Redesigning a minibinder for an Ig-like domain of a muscle kinase

The starting design was a 94-residue helical minibinder, set against the strands of an Ig-like domain from mouse striated muscle-specific serine/threonine-protein kinase. All structures and effects on binding here were computed rather than measured.

Target: PVFEIPLQNMVVAPGADVLLKCIITANPPPQVSWKKDGSMLHSEGRLLIRAEGERHTLLLREAQAADAGSYTATATNELGQATCASSLA

Starting binder: SLSALVSPAEKAELRGIRKELMVPARPLVRTLRRLDRAEARARRAGDFGLAQRIYNTEVRLAVRLDRIFQRLDLIDRMLGRPGGNASAEEAARN

The predicted pose of the binder on its target:
């Protein structure tokens, strides 16, 4: 898998909505997992993870100070694995 | 299961509503893909003001799209369809 458009580092005001997005090309299509500071993330509450074709997103509604950290997306298929990281402050 | 509580007539109505919700979802997905690329081009060109304006638009559209997908996710559960990202993948198809 290849990150055609990688994650970007972000600085956001408390209360703002935050979008982490990337475009990943892979054949076969990859499985993508998200982590914050090494811990696996799942859609819950203010945090929403989706894939829209090659577009992979993590939408965080009403960001708070505790949401700051290092976010990683890891794309895996039978041919390999690729990882991209960004910081949120 | 939530699907077991929904009659065949109600499922038919839900399939219609699902189809109507996909109408606005498809162009939003396409627009967000175009904006992702435009934002990346602006960053590569060093035009960070433009990149920020594009990103702010992407956030607004992503929130709108997410509200549609939350409704689609509920409908898919009521229809007994595969959960998770099925509607998002469908909206993203060419």
């Amino acid at each position: 898998p290849v990150f055609e458009i990688p994650l970007q580092n972000m600085v956001v005001a408390p209360g703002a909505d935050v979008l982490l997005k990337c475009i990943i090309t892979a054949n076969p299509p990859p499985q993508v997992s998200w982590k914050k500071d090494g811990s696996m993330l799942h859609s819950e509450g203010r945090l929403l993870i989706r894939a829209e074709g090659e577009r992979h997103t993590l939408l965080l509604r009403e960001a708070q100070a505790a949401d700051a950290g290092s976010y990683t997306a890891t794309a895996t298929n039978e041919l390999g694995q690729a990882t991209c990281a960004s910081s949120l402050a | 299961s939530l699907s077991a509580l929904v009659s065949p007539a109600e499922k038919a109505e839900l399939r219609g509503i699902r189809k109507e919700l996909m109408v606005p979802a498809r162009p939003l997905v396409r627009t967000l893909r175009r904006l992702d690329r435009a934002e990346a081009r602006a960053r590569r060109a060093g035009d960070f003001g433009l990149a920020q304006r594009i990103y702010n638009t992407e956030v607004r559209l992503a929130v709108r799209l997410d509200r549609i997908f939350q409704r689609l996710d509920l409908i898919d559960r009521m229809l007994g369809r595969p959960g998770g990202n099925a509607s998002a993948e469908e909206a993203a198809r060419n």

Helix 1 of the binder brought D36 and E39 up to the target's K21, with D36 also reaching R55. Helix 2 lay across the target's L19 and L59 and offered D66 and D73 to its R50. A loop and helix 3 rested by the target's A51 and E52. Each round changed the baseline, the best binder so far.

1. When E to I at position 58 was modeled, the complex was essentially unaffected. This helix 2 residue traded a salt bridge with the target's K21 for nonpolar contact with the same lysine, suggesting that its charge was dispensable.

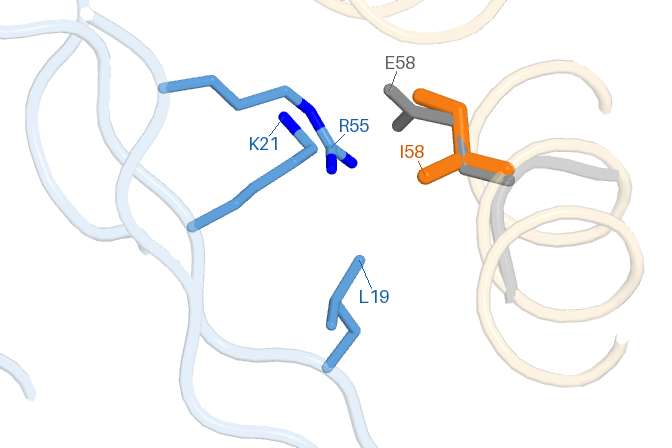
E to I at 58 near target L19, K21 and R55, with the old side chain gray, the new one orange and target residues blue. Only one of the repeated predictions is pictured each time, with dashes for its possible hydrogen bonds; the description keeps to bonds found in a majority of the models.

2. Together, E to K at position 39, A to F at 88 and E to N at 89 sharply reduced predicted binding. No reliable pose emerged. E39 had paired with the target's K21, while the two helix 3 residues had only grazed the area around its A51. Charge repulsion at 39 was plausible, but untested alone.

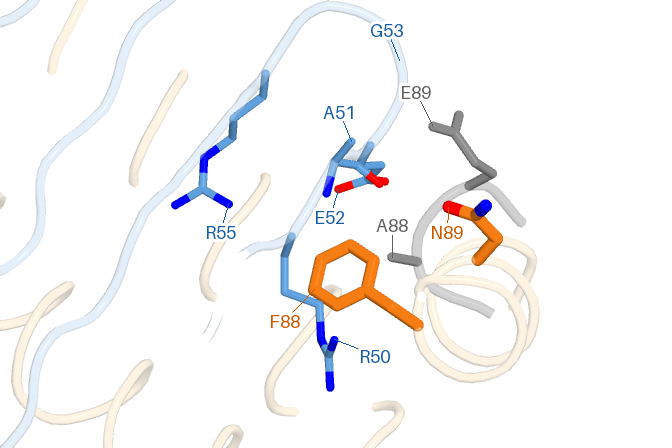
A to F at 88 and E to N at 89, with target R50, A51, E52 and G53.

3. Combining D to P at position 36, V to I at 59 and F to E at 69 was predicted to make the binder far less potent. Proline, a poor fit for helices, lost the salt bridges to the target's K21 and R55. I59 reached further, to target V18 and L19. E69 paired with target R50, but the binder's D66 and D73 stopped doing so. Any of these changes could have contributed.

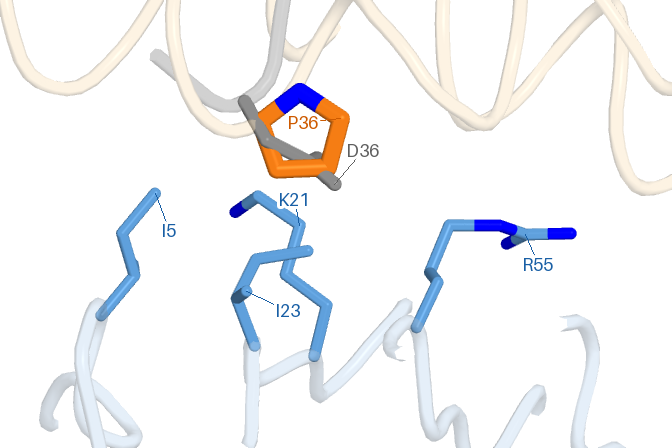
D to P at 36, with target I5, K21, I23 and R55.

4. The variant with R to S at position 33, Q to T at 70 and A to Y at 88 performed far worse than the baseline in the model. All three sites had been marginal to the interface. Y88 now leaned on the target's R50 and E52, T70 had no lasting contact, and the binder's D73 lost its bridge to R50. Crowding around that arginine was one possible cause.

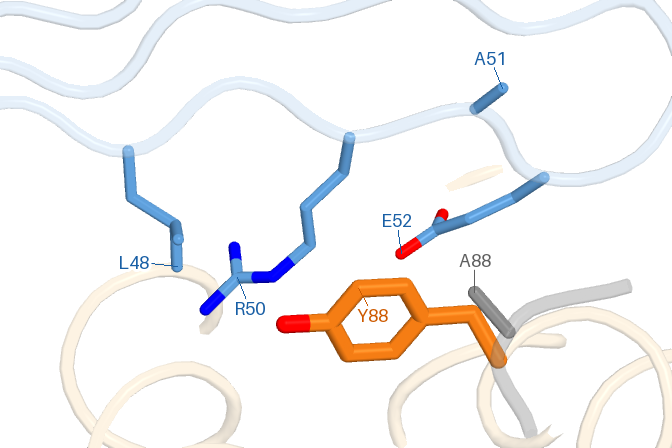
A to Y at 88, with target L48, R50, A51 and E52.

5. With D to E at position 66, the design was predicted to outperform the baseline. Both acids, on helix 2, touched the target's L48 and L59 and formed a salt bridge with R50. Glutamate's extra methylene may have let it reach the charge more comfortably while lying against the leucines. This became the new baseline.

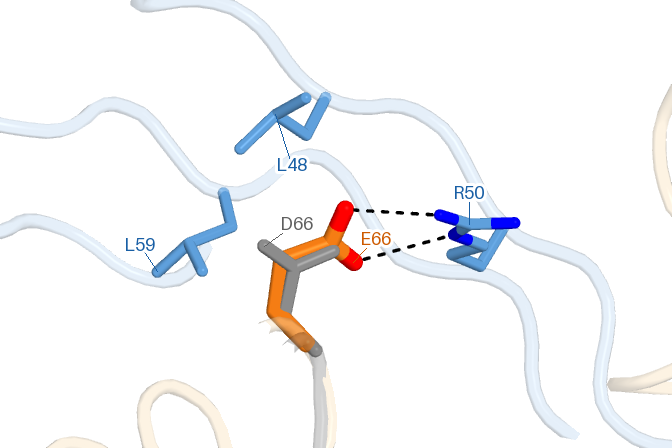
D to E at 66, with target L48, R50 and L59.

6. Given E to W at position 58, the binder was expected to bind far worse, and it found no dependable pose. The bridge to the target's K21 had already proved expendable with isoleucine, so tryptophan's bulk was the likelier problem.

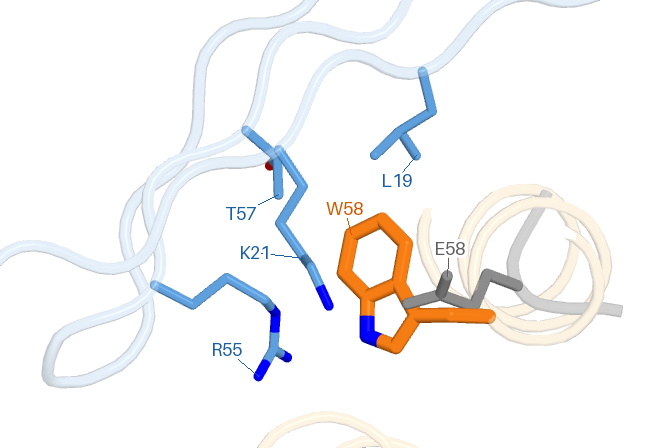
E to W at 58, with target L19, K21, R55 and T57.

7. Modeling A to K at position 88 destabilized the complex. Alanine had just brushed the target, whereas lysine pressed against its R50, putting two positive charges together. The binder's loop residue N85 also lost its hydrogen bond to the backbone of target A51. Repulsion and size may both have mattered.

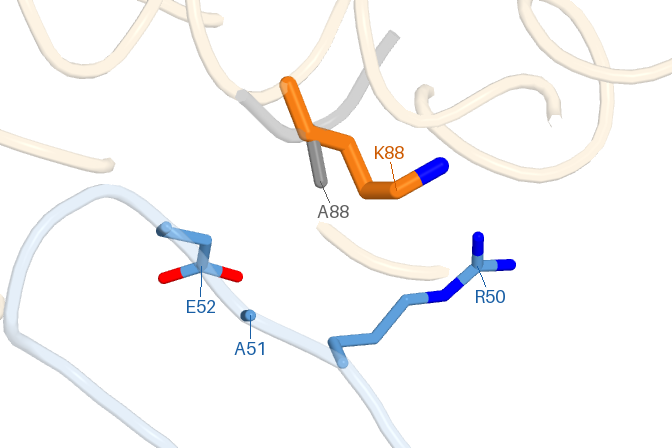
A to K at 88, with target R50, A51 and E52.

8. Changing Y to F at position 55, E to S at 66 and A to E at 92 greatly reduced predicted binding, leaving no trustworthy pose. Phenylalanine lacked the hydroxyl for Y55's hydrogen bond to the target's L19 backbone, serine could not form a salt bridge with R50, and the new acid replaced an alanine beside target E52. Their effects could not be separated.

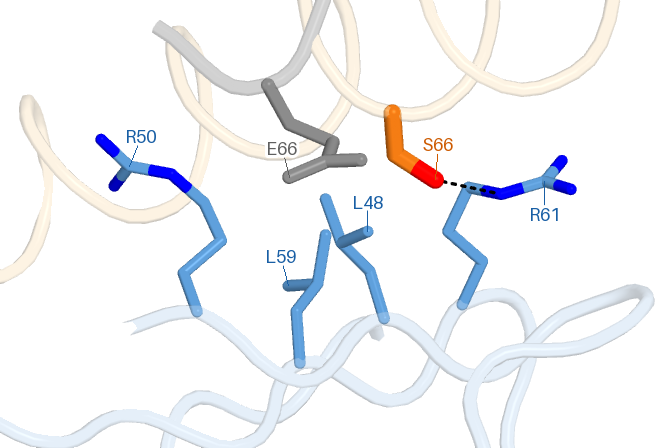
E to S at 66, with target L48, R50, L59 and R61.

9. F to I at position 69 rendered the modeled binder less potent. The ring on helix 2 had covered both R50 and E52 of the target, while isoleucine reached only R50. A broad, flat side chain seemed better suited to spanning the two.

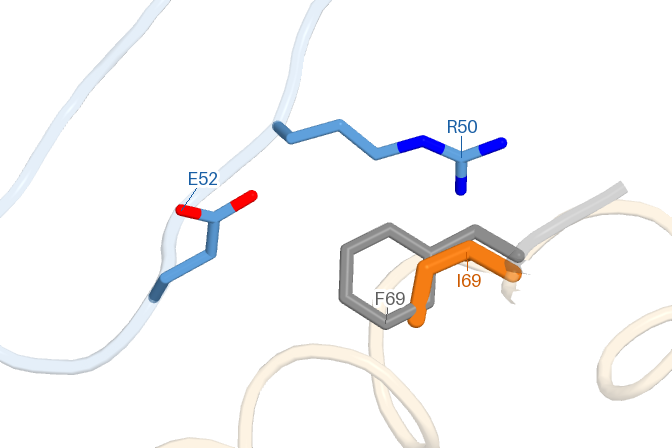
F to I at 69, with target R50 and E52.

10. The variant with A to F at position 40 performed on par with the baseline in the prediction. The ring kept this helix 1 site's contact with the target's I5 and added P6. There was apparently room for bulk here, but little reward.

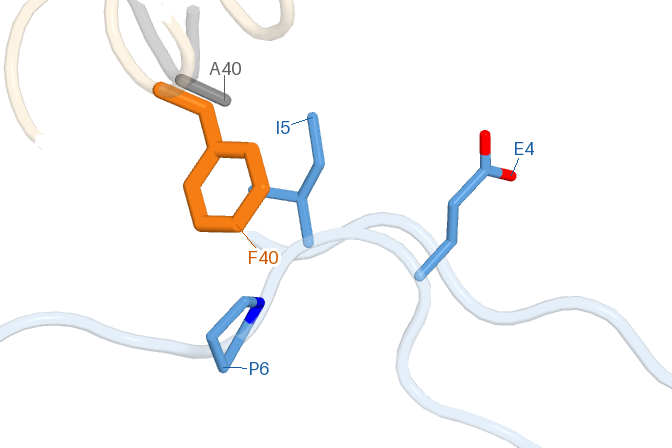
A to F at 40, with target E4, I5 and P6.

11. With L to Y at position 32, the computed result was far worse than the baseline. Leucine, on helix 1, had rested against the target's R55. Tyrosine kept that contact, added a hydrogen bond and reached target L19, yet the binder's D36 slipped off I23 and its F69 off E52. The larger ring may have disturbed how the helices sat.

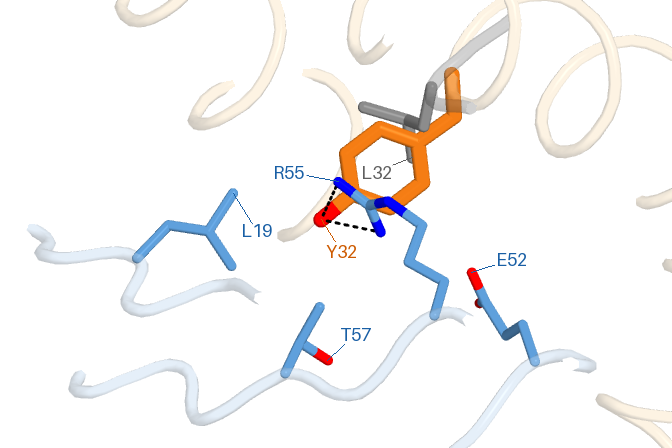
L to Y at 32, with target L19, E52, R55 and T57.

12. With E to R at position 39, A to F at 62 and E to K at 89, the binder was expected to bind far worse. Its placement became uncertain. Arginine put a positive charge where E39 had met the target's K21, phenylalanine enlarged a small residue against L19, and lysine replaced a glutamate bonded to the G53 backbone. Repulsion or crowding could have been responsible.

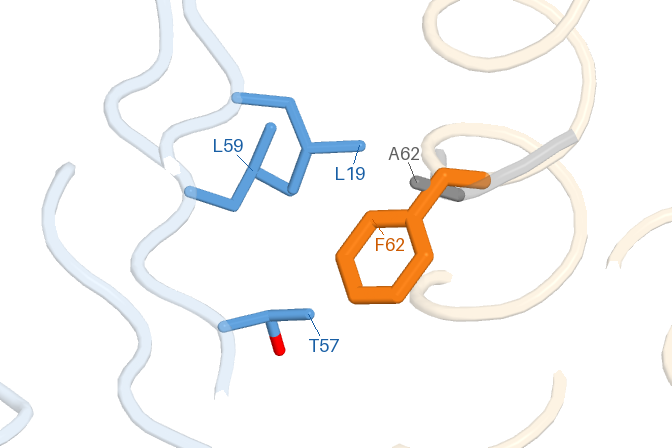
A to F at 62, with target L19, T57 and L59.

13. When E to K at position 89 was modeled alone, the complex was about as stable as before. The hydrogen bond to the target's G53 gave way to a faint touch on A51. That bond appeared optional, pointing suspicion for the previous round toward positions 39 and 62.

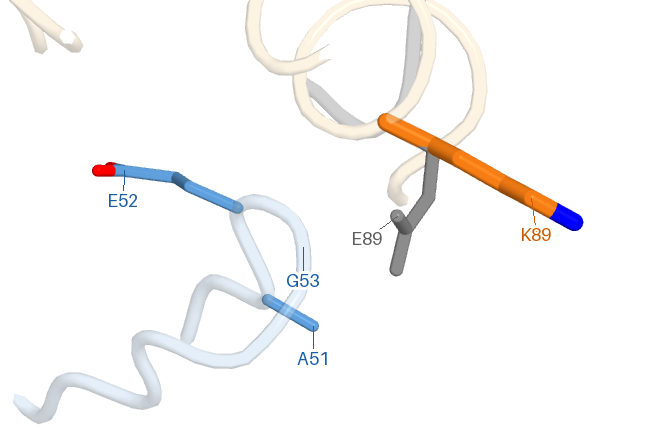
E to K at 89, with target A51, E52 and G53.

14. E to N at position 39 left predicted binding about the same. Hydrogen bonds to the target's Q8 and K21 replaced the salt bridge, so a neutral polar group seemed an adequate substitute.

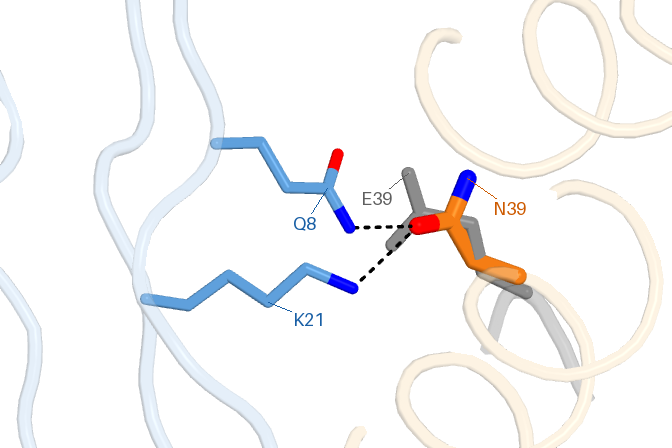
E to N at 39, with target Q8 and K21.

15. The combination of D to R at position 36, Q to F at 70 and A to V at 92 was predicted to be far less potent, with no convincing pose. Arginine reversed the charge facing the target's K21 and R55, making it a natural suspect. However, the other changes added bulk near target R50 and E52 and could have shared the blame.

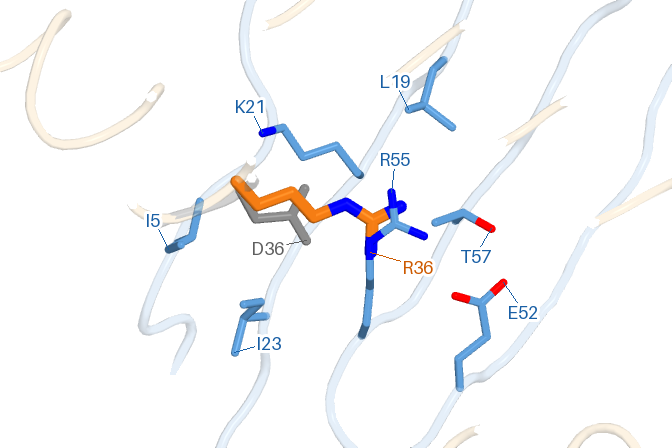
D to R at 36, laid onto the earlier design's pose, with target K21, I23 and R55.

16. The variant with E to I at position 66 performed far worse than the baseline in the model. Isoleucine touched the target's R50 and L59 but lost L48 and the salt bridge, and several contacts elsewhere dropped away. Despite the neighboring leucines, this site appeared to need an acid.

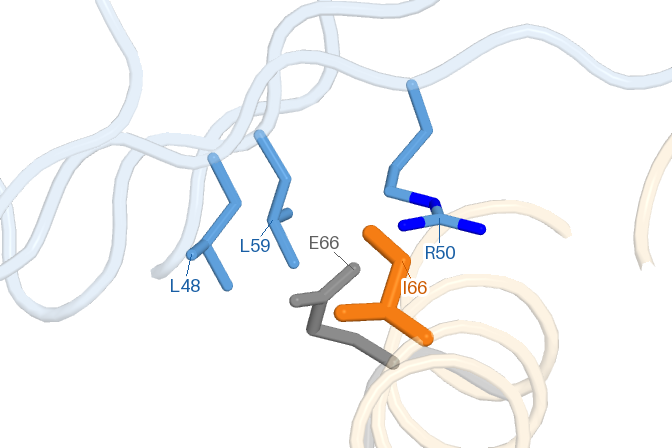
E to I at 66, with target L48, R50 and L59.

17. With Y to M at position 55, E to D at 58 and E to D at 66, the prediction fell far below the baseline. Methionine kept the target's M10 and gained K21, but lost both the packing and the backbone hydrogen bond at L19. D58 paired with target R55 instead of K21, while D66 kept the same partners but undid round 5. Losing the tyrosine may have compounded that reversal.

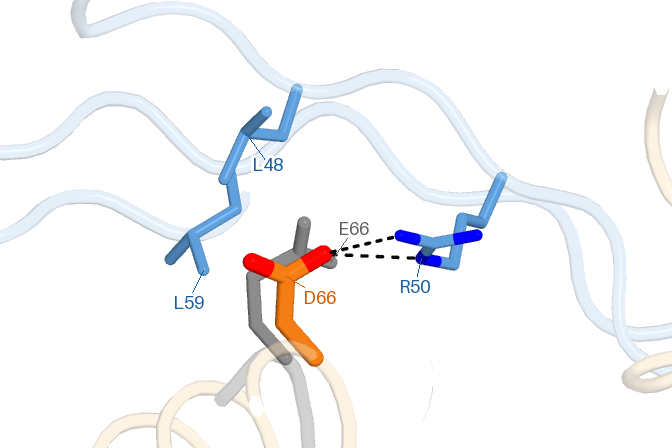
E to D at 66, with target L48, R50 and L59.

18. Given R to Y at position 37, E to S at 58 and E to Q at 89, the binder was expected to bind better. On helix 1, tyrosine replaced a salt bridge to the target's E4 with a hydrogen bond and spread over E4, I5 and I23. S58 gave up the bridge to K21, while Q89 kept the G53 backbone bond and settled against A51. The tyrosine's coverage of a nonpolar patch was an appealing explanation, though never isolated. All three changes entered the baseline.

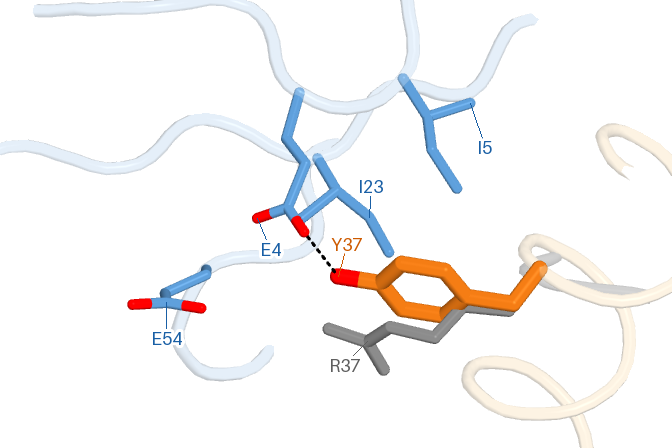
R to Y at 37, with target E4, I5, I23 and E54.

19. When R to Q at position 67 was modeled, the complex was largely unaffected. Glutamine removed a positive charge on helix 2 near the target's R61 and made no lasting contact itself. That repulsion seemed to cost little, and R67 stayed.

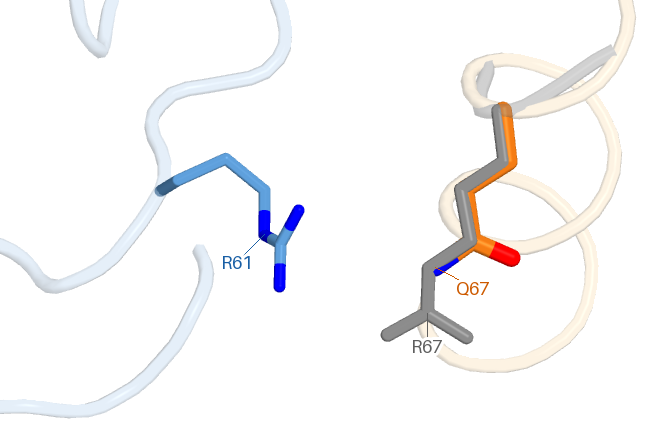
R to Q at 67, with target R61.

The best design was the one from round 18, carrying Y37, S58, E66 and Q89. It had a confidently modeled interface and was predicted to bind far better than the start.

Final binder: SLSALVSPAEKAELRGIRKELMVPARPLVRTLRRLDYAEARARRAGDFGLAQRIYNTSVRLAVRLERIFQRLDLIDRMLGRPGGNASAQEAARN

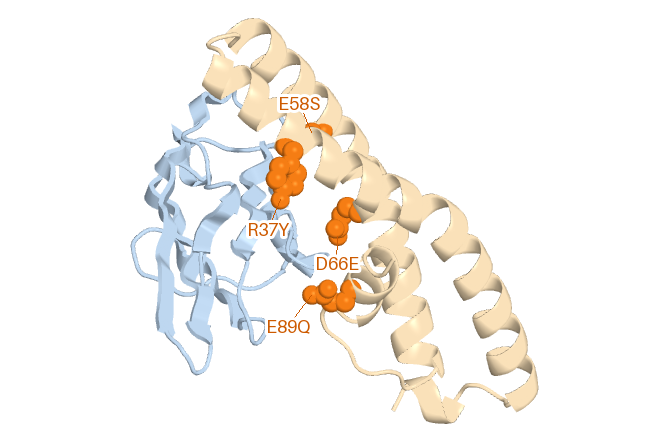
The whole final complex, with the target pale blue, the binder pale orange and side chains that differ from the start as orange spheres.

For this target, the predictions favored acids facing its basic residues. The clearest case was glutamate at binder position 66, pairing with target R50 alongside binder D73. The best design also kept D36 against the target's K21 and R55, while position 39 accepted either glutamate or asparagine.

Around those charges, the predictions favored leucine at binder position 32 and phenylalanine at 69. Tyrosines at 37 and 55, which combined packing with hydrogen bonds, looked useful, though both were changed only in groups. Positions 40, 67 and 89 tolerated the single substitutions tried, and 58 did not need its charge.

The changes to avoid were large aromatics at binder positions 32 and 58, isoleucine at 66 or 69, and lysine at 88. Positive charges at 36 and 39 also looked risky, on the weaker evidence of combined changes.